The target is a DUF370 domain-containing protein from Oenococcus oeni.

Target sequence: MFDVIKSLLKTNDHVVINFSDSSSREIKKIERYPKNLDILVGTDTANFLIYFSTDKIVTVIPDAHTTHINPLNI

Starting nanobody, with both chains numbered sequentially: QVQLVESGGGLVQPGGSLRLSCAASGFTLSDYSTGWFRQDPGKEREFVAALSADGSILAYADSVKGRFTISRDNAKNTLYLQMNNPKPEDTAVYYCARAGTRGLAPTVEEYAYWGQGTQVTVSS

In silico complex, binder last:
Amino acid sequence: MFDVIKSLLKTNDHVVINFSDSSSREIKKIERYPKNLDILVGTDTANFLIYFSTDKIVTVIPDAHTTHINPLNI
Amino acid sequence: QVQLVESGGGLVQPGGSLRLSCAASGFTLSDYSTGWFRQDPGKEREFVAALSADGSILAYADSVKGRFTISRDNAKNTLYLQMNNPKPEDTAVYYCARAGTRGLAPTVEEYAYWGQGTQVTVSS
Repeated sequence: MFDVIKSLLKTNDHVVINFSDSSSREIKKIERYPKNLDILVGTDTANFLIYFSTDKIVTVIPDAHTTHINPLNI
Repeated sequence: QVQLVESGGGLVQPGGSLRLSCAASGFTLSDYSTGWFRQDPGKEREFVAALSADGSILAYADSVKGRFTISRDNAKNTLYLQMNNPKPEDTAVYYCARAGTRGLAPTVEEYAYWGQGTQVTVSS
């Protein structure tokens, strides 16, 4: 999942990540947390740092300039 | 009746530490997203940190990265903000707040219930 999000951010300004708690964030940068590789740190479009486990991700949707492209359908 | 009561504010030296507490009543902390905001006189409230209802998703303002930690004790129905290495620019009134949703809520507009605030002053 991390590598997929990284790849999408190369061609999109941000991605929309929908979480298992029904919340969503517009993420423009993603990193692994160095001390726990199961934890991701996203920087959202408001520059807040969002900490979550990869198993909390429900969907990742490319957004901004590409309104309905799903590269994962390949 | 939903109530949020902050405590633990005061004067702290730069590089020290302080822990803020927020005692919640009238609701269970694990049912809602909750968080900390702060406000300087004459400015809008600024997001500091938030925790989703199930505690699995956390958000921090970039300005407090690596220095502040949000946590809670469900048995005491109390939310905490551990402030390590505080700086003079962290001086503010700190507010505990509850969102209307279970999902992570890092914006002021998502919060309907607020405490009265606790003053934190970081000496220069």

All structures and outcomes here are computed, and none has been confirmed by experiment.

## Variant 1: Gly103Ser

What does Gly103Ser in the binder's CDR3 do to the starting design?

Result: Predicted affinity decreases sharply. Gly103 only grazes the target's Asp21 and Ser23, and the serine variant has no reliable pose to explain the drop.

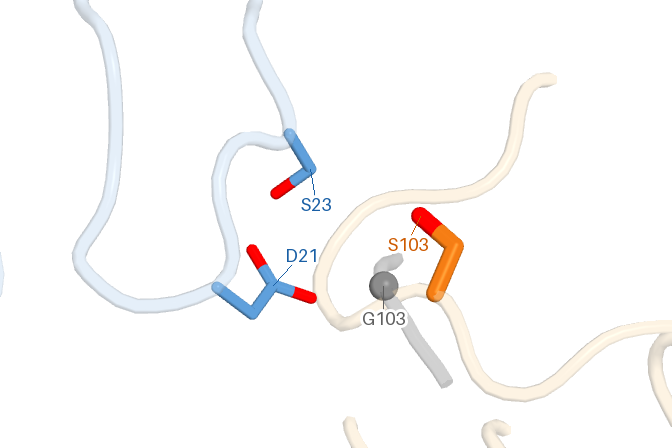
Gly103Ser near target Asp21 and Ser23, with the old side chain gray, the new one orange and target residues blue. Here and below, any dashes link polar atoms that lie close in one sampled model; the text goes by what most predictions agree on, which may be fewer bonds.

## Variant 2: Ala59Met and Leu104Pro

How do Ala59Met in CDR2 and Leu104Pro in CDR3 fare together?

Result: The prediction is about level, so the starting design remains the running best. Met59 packs against target Arg25, Phe48 and Ile50, where alanine made only glancing contacts. Pro104 gives up leucine's backbone hydrogen bond to target Asp21 and its packing on Ile50, while binder Ile57 loses target Phe52. Gains and losses may cancel.

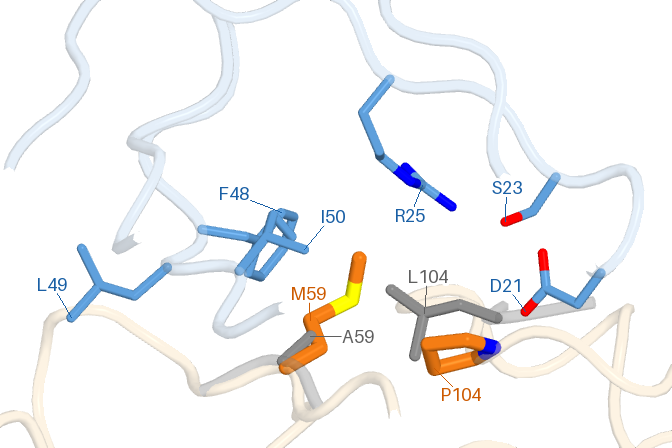
Ala59Met and Leu104Pro with target Asp21, Arg25, Phe48 and Ile50.

## Variant 3: Ser56Leu and Ile57Leu

What follows from Ser56Leu and Ile57Leu in CDR2?

Result: The pair comes out far behind in the prediction. Ser56 originally rests against target Lys56, and Ile57 against Phe19 and Phe52. The variant cannot be placed confidently, and neither mutation can be singled out.

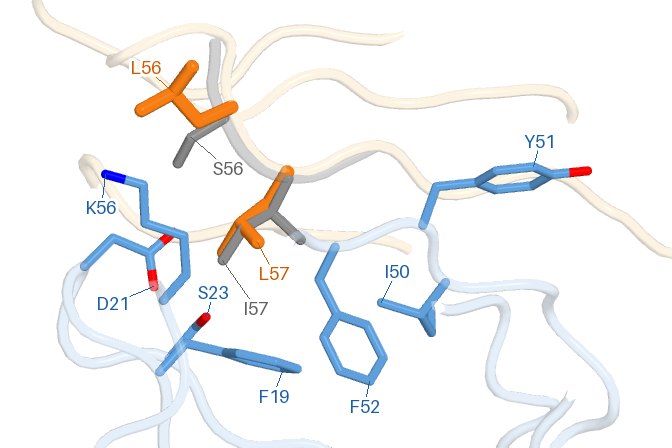
Ser56Leu and Ile57Leu near target Phe19, Phe52 and Lys56.

## Variant 4: Leu104Ser

How does Leu104Ser change the prediction?

Result: Predicted affinity decreases steeply, and the pose becomes uncertain. A small polar serine probably cannot replace leucine's packing on target Ile50. Proline also loses that contact in variant 2, but there Met59 may compensate.

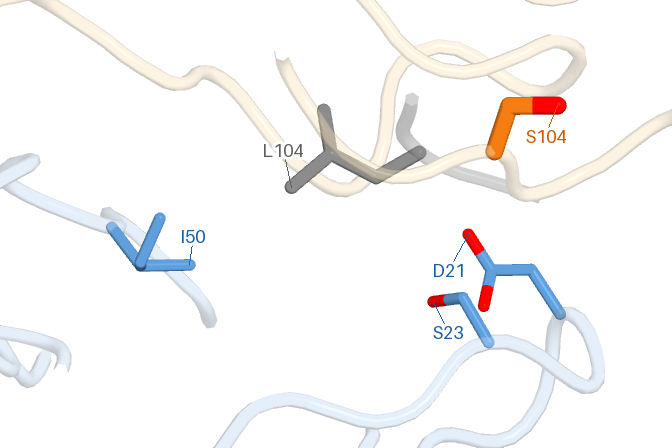
Leu104Ser overlaid on the earlier pose, near target Asp21, Ser23 and Ile50.

## Variant 5: Leu58Ile

What is the effect of Leu58Ile in CDR2?

Result: Predicted affinity is essentially unchanged, and the mutation is not kept. Both residues make a backbone-to-backbone hydrogen bond with Tyr51 in a target strand, which a similar hydrophobic side chain can preserve.

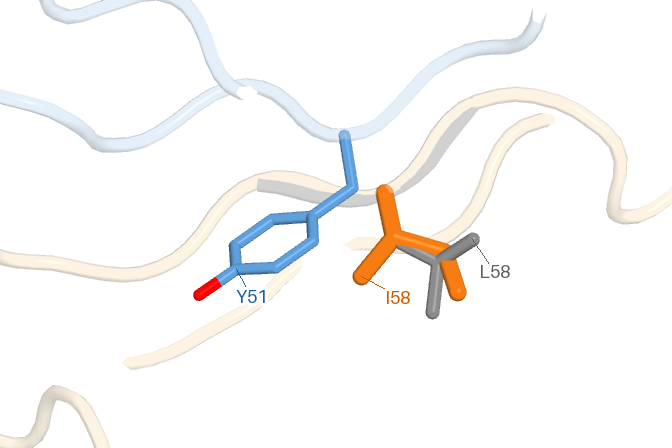
Leu58Ile beside target Tyr51.

## Variant 6: Ser52Trp and Leu104Ile

Where do Ser52Trp in CDR2 and Leu104Ile leave the design?

Result: It falls far behind in the prediction, with no dependable pose. Ser52 lies at the edge of target Asp21, where tryptophan may be too bulky, and isoleucine may fit Ile50 differently from leucine. Either could be responsible.

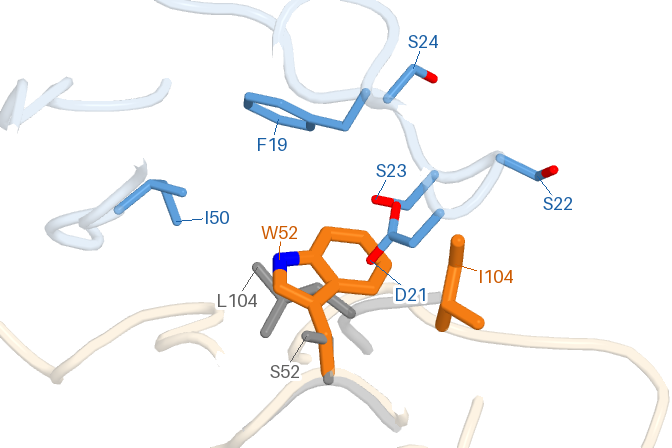
Ser52Trp and Leu104Ile overlaid on the earlier pose, near target Asp21 and Ile50.

## Variant 7: Leu58Asp

What happens with Leu58Asp?

Result: A large decrease in predicted affinity follows, and no convincing pose emerges. Aspartate puts a charge beside target Tyr51 and tends to disfavor strand conformations, so it may disrupt the backbone pairing that leucine makes.

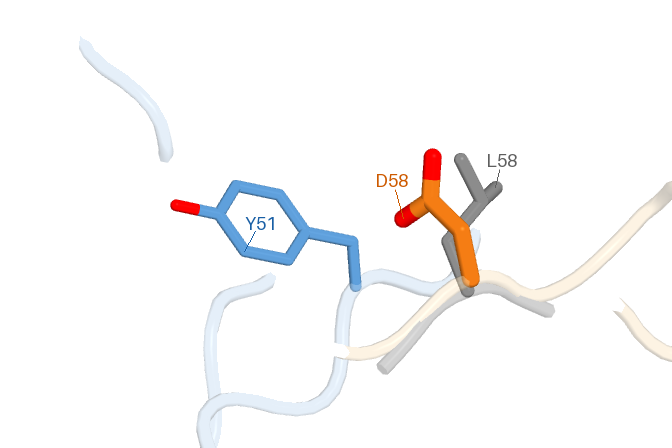
Leu58Asp overlaid on the earlier pose, beside target Tyr51.

## Variant 8: Pro106Val

How does Pro106Val in CDR3 compare?

Result: It comes out ahead in the prediction and becomes the running best. Proline packs against target Arg25 and Phe48, while valine here retains only Phe48. The contacts do not explain the gain, though removing proline's ring may let the loop settle better.

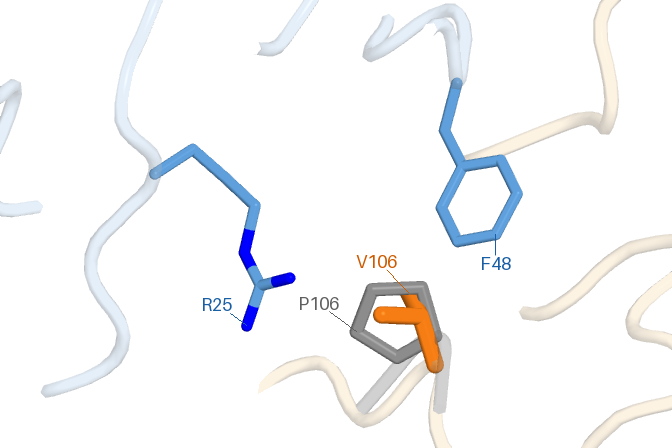
Pro106Val with target Arg25 and Phe48.

## Variant 9: Ser56Glu and Gly103Ser

What do Ser56Glu and Gly103Ser do alongside Val106?

Result: Predicted affinity increases, and both mutations join the running best. Glu56 packs against target Lys56 as serine did, now offering an opposite charge. Ser103 goes beyond glycine's light touch, hydrogen bonding to the backbone of target Asp21 and packing against Asp21 and Ser23. Binder Ile57 gains contact with Asp21, while Leu104 loses Ile50. Neither mutation can take sole credit, and the contrast with variant 1 suggests that Ser103 depends on its context.

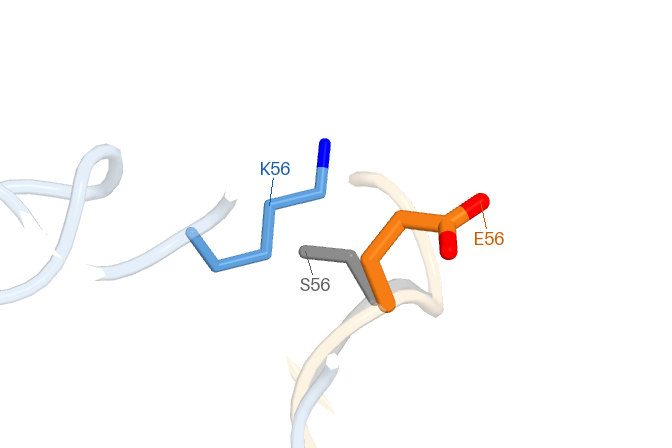
Ser56Glu beside target Lys56.

## Variant 10: Glu56Tyr

What does Glu56Tyr do to the running best?

Result: The variant trails by a wide margin in the prediction. Tyrosine still packs against target Lys56, so the loss may reflect the missing negative charge or the added bulk.

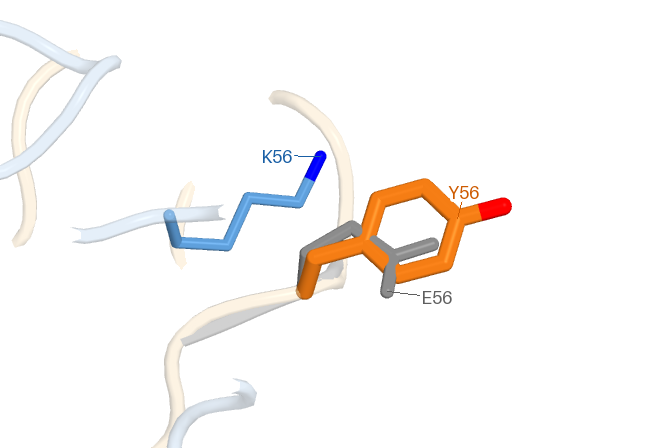
Glu56Tyr beside target Lys56.

## Variant 11: Glu56Trp and Leu58Ala

How do Glu56Trp and Leu58Ala perform as a pair?

Result: Predicted affinity decreases greatly. Trp56 keeps the contact with target Lys56 but, like tyrosine, is bulky and uncharged. Ala58 keeps the backbone bond to target Tyr51 but loses the packing that Leu58 makes on it in the running best. Both may contribute.

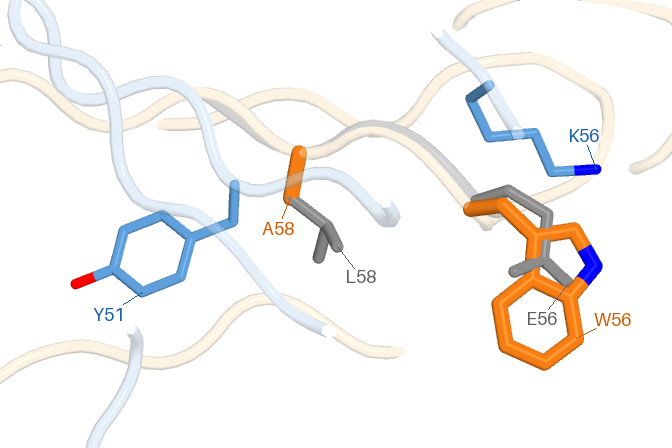
Glu56Trp and Leu58Ala with target Tyr51 and Lys56.

## Variant 12: Leu58Ala

What does Leu58Ala do alone?

Result: It comes out behind in the prediction, though less severely than variant 11, suggesting that Trp56 adds its own cost there. The backbone bond to target Tyr51 again survives while the packing disappears, so the side chain appears to matter too.

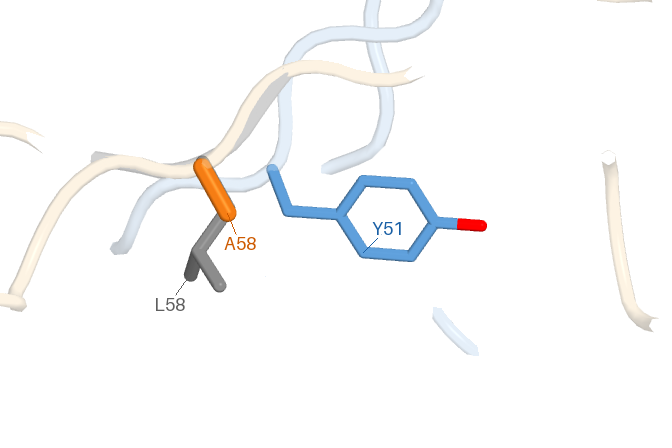
Leu58Ala beside target Tyr51.

## Variant 13: Ala59Lys

What is the outcome of Ala59Lys?

Result: Predicted affinity decreases markedly, leaving no trustworthy pose. Ala59 lightly touches target Leu49 and Ile50. Since the long methionine is tolerated in variant 2, albeit with a second mutation, lysine's charge in these hydrophobic surroundings is a likelier problem than its length.

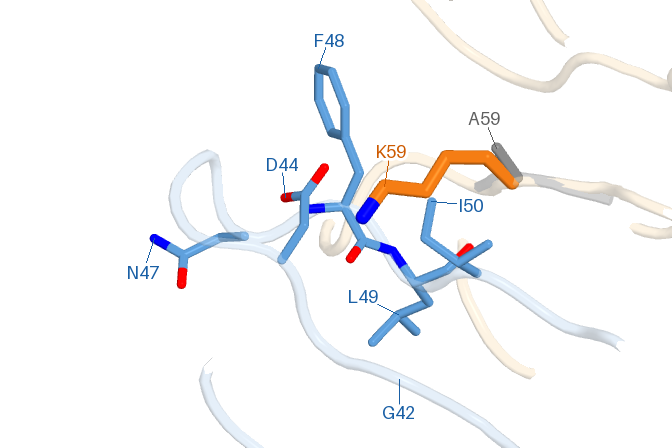
Ala59Lys overlaid on the earlier pose, near target Phe48, Leu49 and Ile50.

## Variant 14: Asp54Glu

How does the design respond to Asp54Glu in CDR2?

Result: It lands far behind in the prediction and cannot be positioned with confidence. Asp54 only brushes target Lys56, and glutamate keeps the charge while adding one carbon. The contacts offer no explanation.

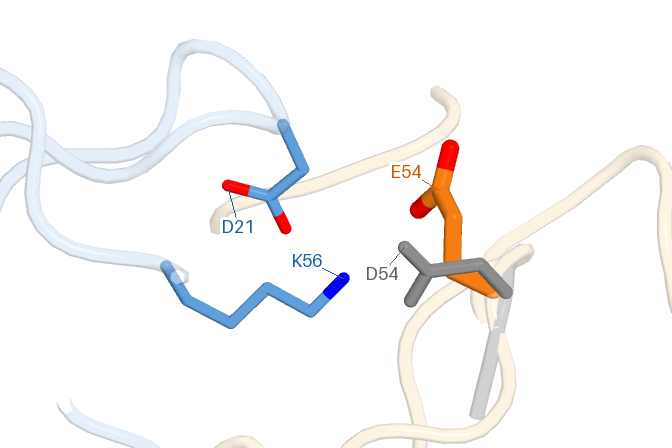
Asp54Glu overlaid on the earlier pose, near target Asp21 and Lys56.

## Variant 15: Leu58Trp

What comes of Leu58Trp?

Result: Predicted affinity increases, making this the running best. Tryptophan preserves leucine's backbone bond and packing with target Tyr51 and also reaches Ile39 in a target loop. Binder Leu104 regains its contact with Ile50. The broad ring probably helps by covering more hydrophobic surface, consistent with the losses for alanine and aspartate.

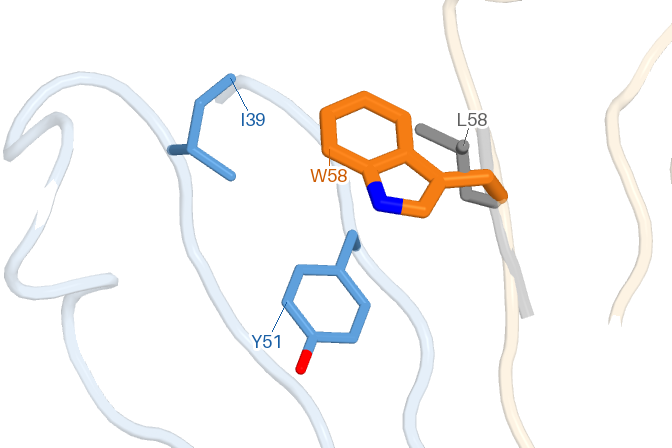
Leu58Trp with target Ile39 and Tyr51.

## Variant 16: Ile57Phe and Leu104Thr

What changes with Ile57Phe and Leu104Thr?

Result: The prediction puts this pair far behind. Phe57 touches the same target residues as isoleucine: Phe19, Asp21, Phe52 and Lys56. Thr104 trades leucine's Asp21 bond and Ile50 packing for a backbone hydrogen bond to target Arg25, and binder Ser103 stops packing against Asp21 and Ser23. The disturbed CDR3 is a plausible cause, but Phe57 may share the blame.

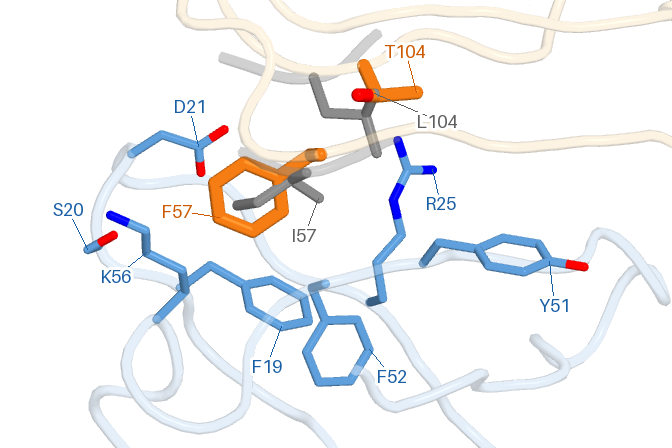
Ile57Phe and Leu104Thr with target Phe19, Asp21, Arg25, Phe52 and Lys56.

## Variant 17: Val106Trp

How does Val106Trp fare?

Result: There is a steep decrease in predicted affinity. In the running best, valine packs against target Arg25 and Phe48. Tryptophan keeps both and adds Ile50, but binder Leu104 loses its own contact with Ile50, suggesting that the large ring crowds it out.

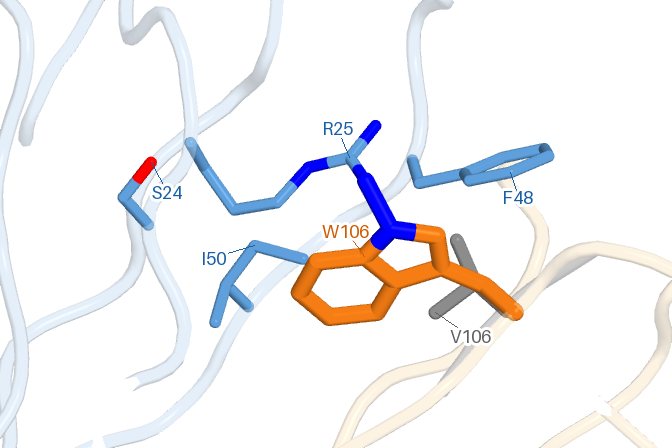
Val106Trp with target Arg25, Phe48 and Ile50.

## What this target wants

The overall best is variant 15, carrying Ser56Glu, Leu58Trp, Gly103Ser and Pro106Val. It comes out far ahead of the starting design in the prediction, with a confidently modelled interface.

Final sequence: QVQLVESGGGLVQPGGSLRLSCAASGFTLSDYSTGWFRQDPGKEREFVAALSADGEIWAYADSVKGRFTISRDNAKNTLYLQMNNPKPEDTAVYYCARAGTRSLAVTVEEYAYWGQGTQVTVSS

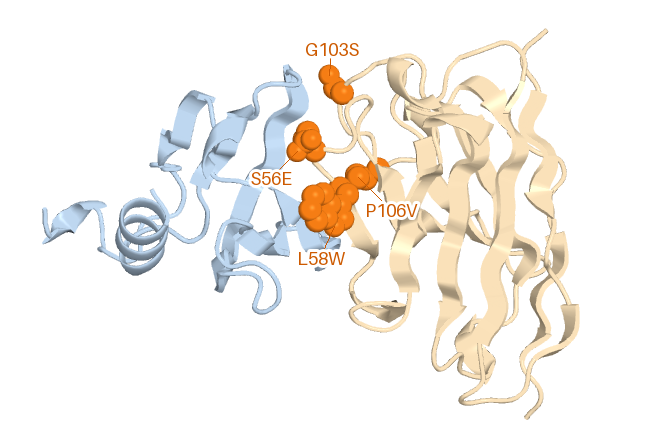
The final complex, with the target pale blue, the binder pale orange and the changed side chains as orange spheres.

The predictions favor a binder that pairs with the target's strand, through backbone bonds from binder positions 58 and 60 to target Tyr51 and Leu49. The framework supports this pairing, with Phe47 on target Phe48, Tyr60 on Tyr51 and Lys65 on Leu49.

In CDR2, they favor a large hydrophobic residue at 58, best of all tryptophan, covering target Ile39 and Tyr51. Glutamate at 56 faces target Lys56, isoleucine at 57 sits against Phe19 and Phe52, and a nonpolar residue at 59 meets Ile50. In CDR3, they favor leucine at 104 between target Asp21 and Ile50, and a compact valine at 106 against Arg25 and Phe48. Serine at 103 bonds to Asp21, but is favored only in the company of Glu56 and Val106.

The predictions argue against aromatic residues at binder position 56, alanine or aspartate at 58, lysine at 59, serine at 104, tryptophan at 106 and even the conservative glutamate at 54.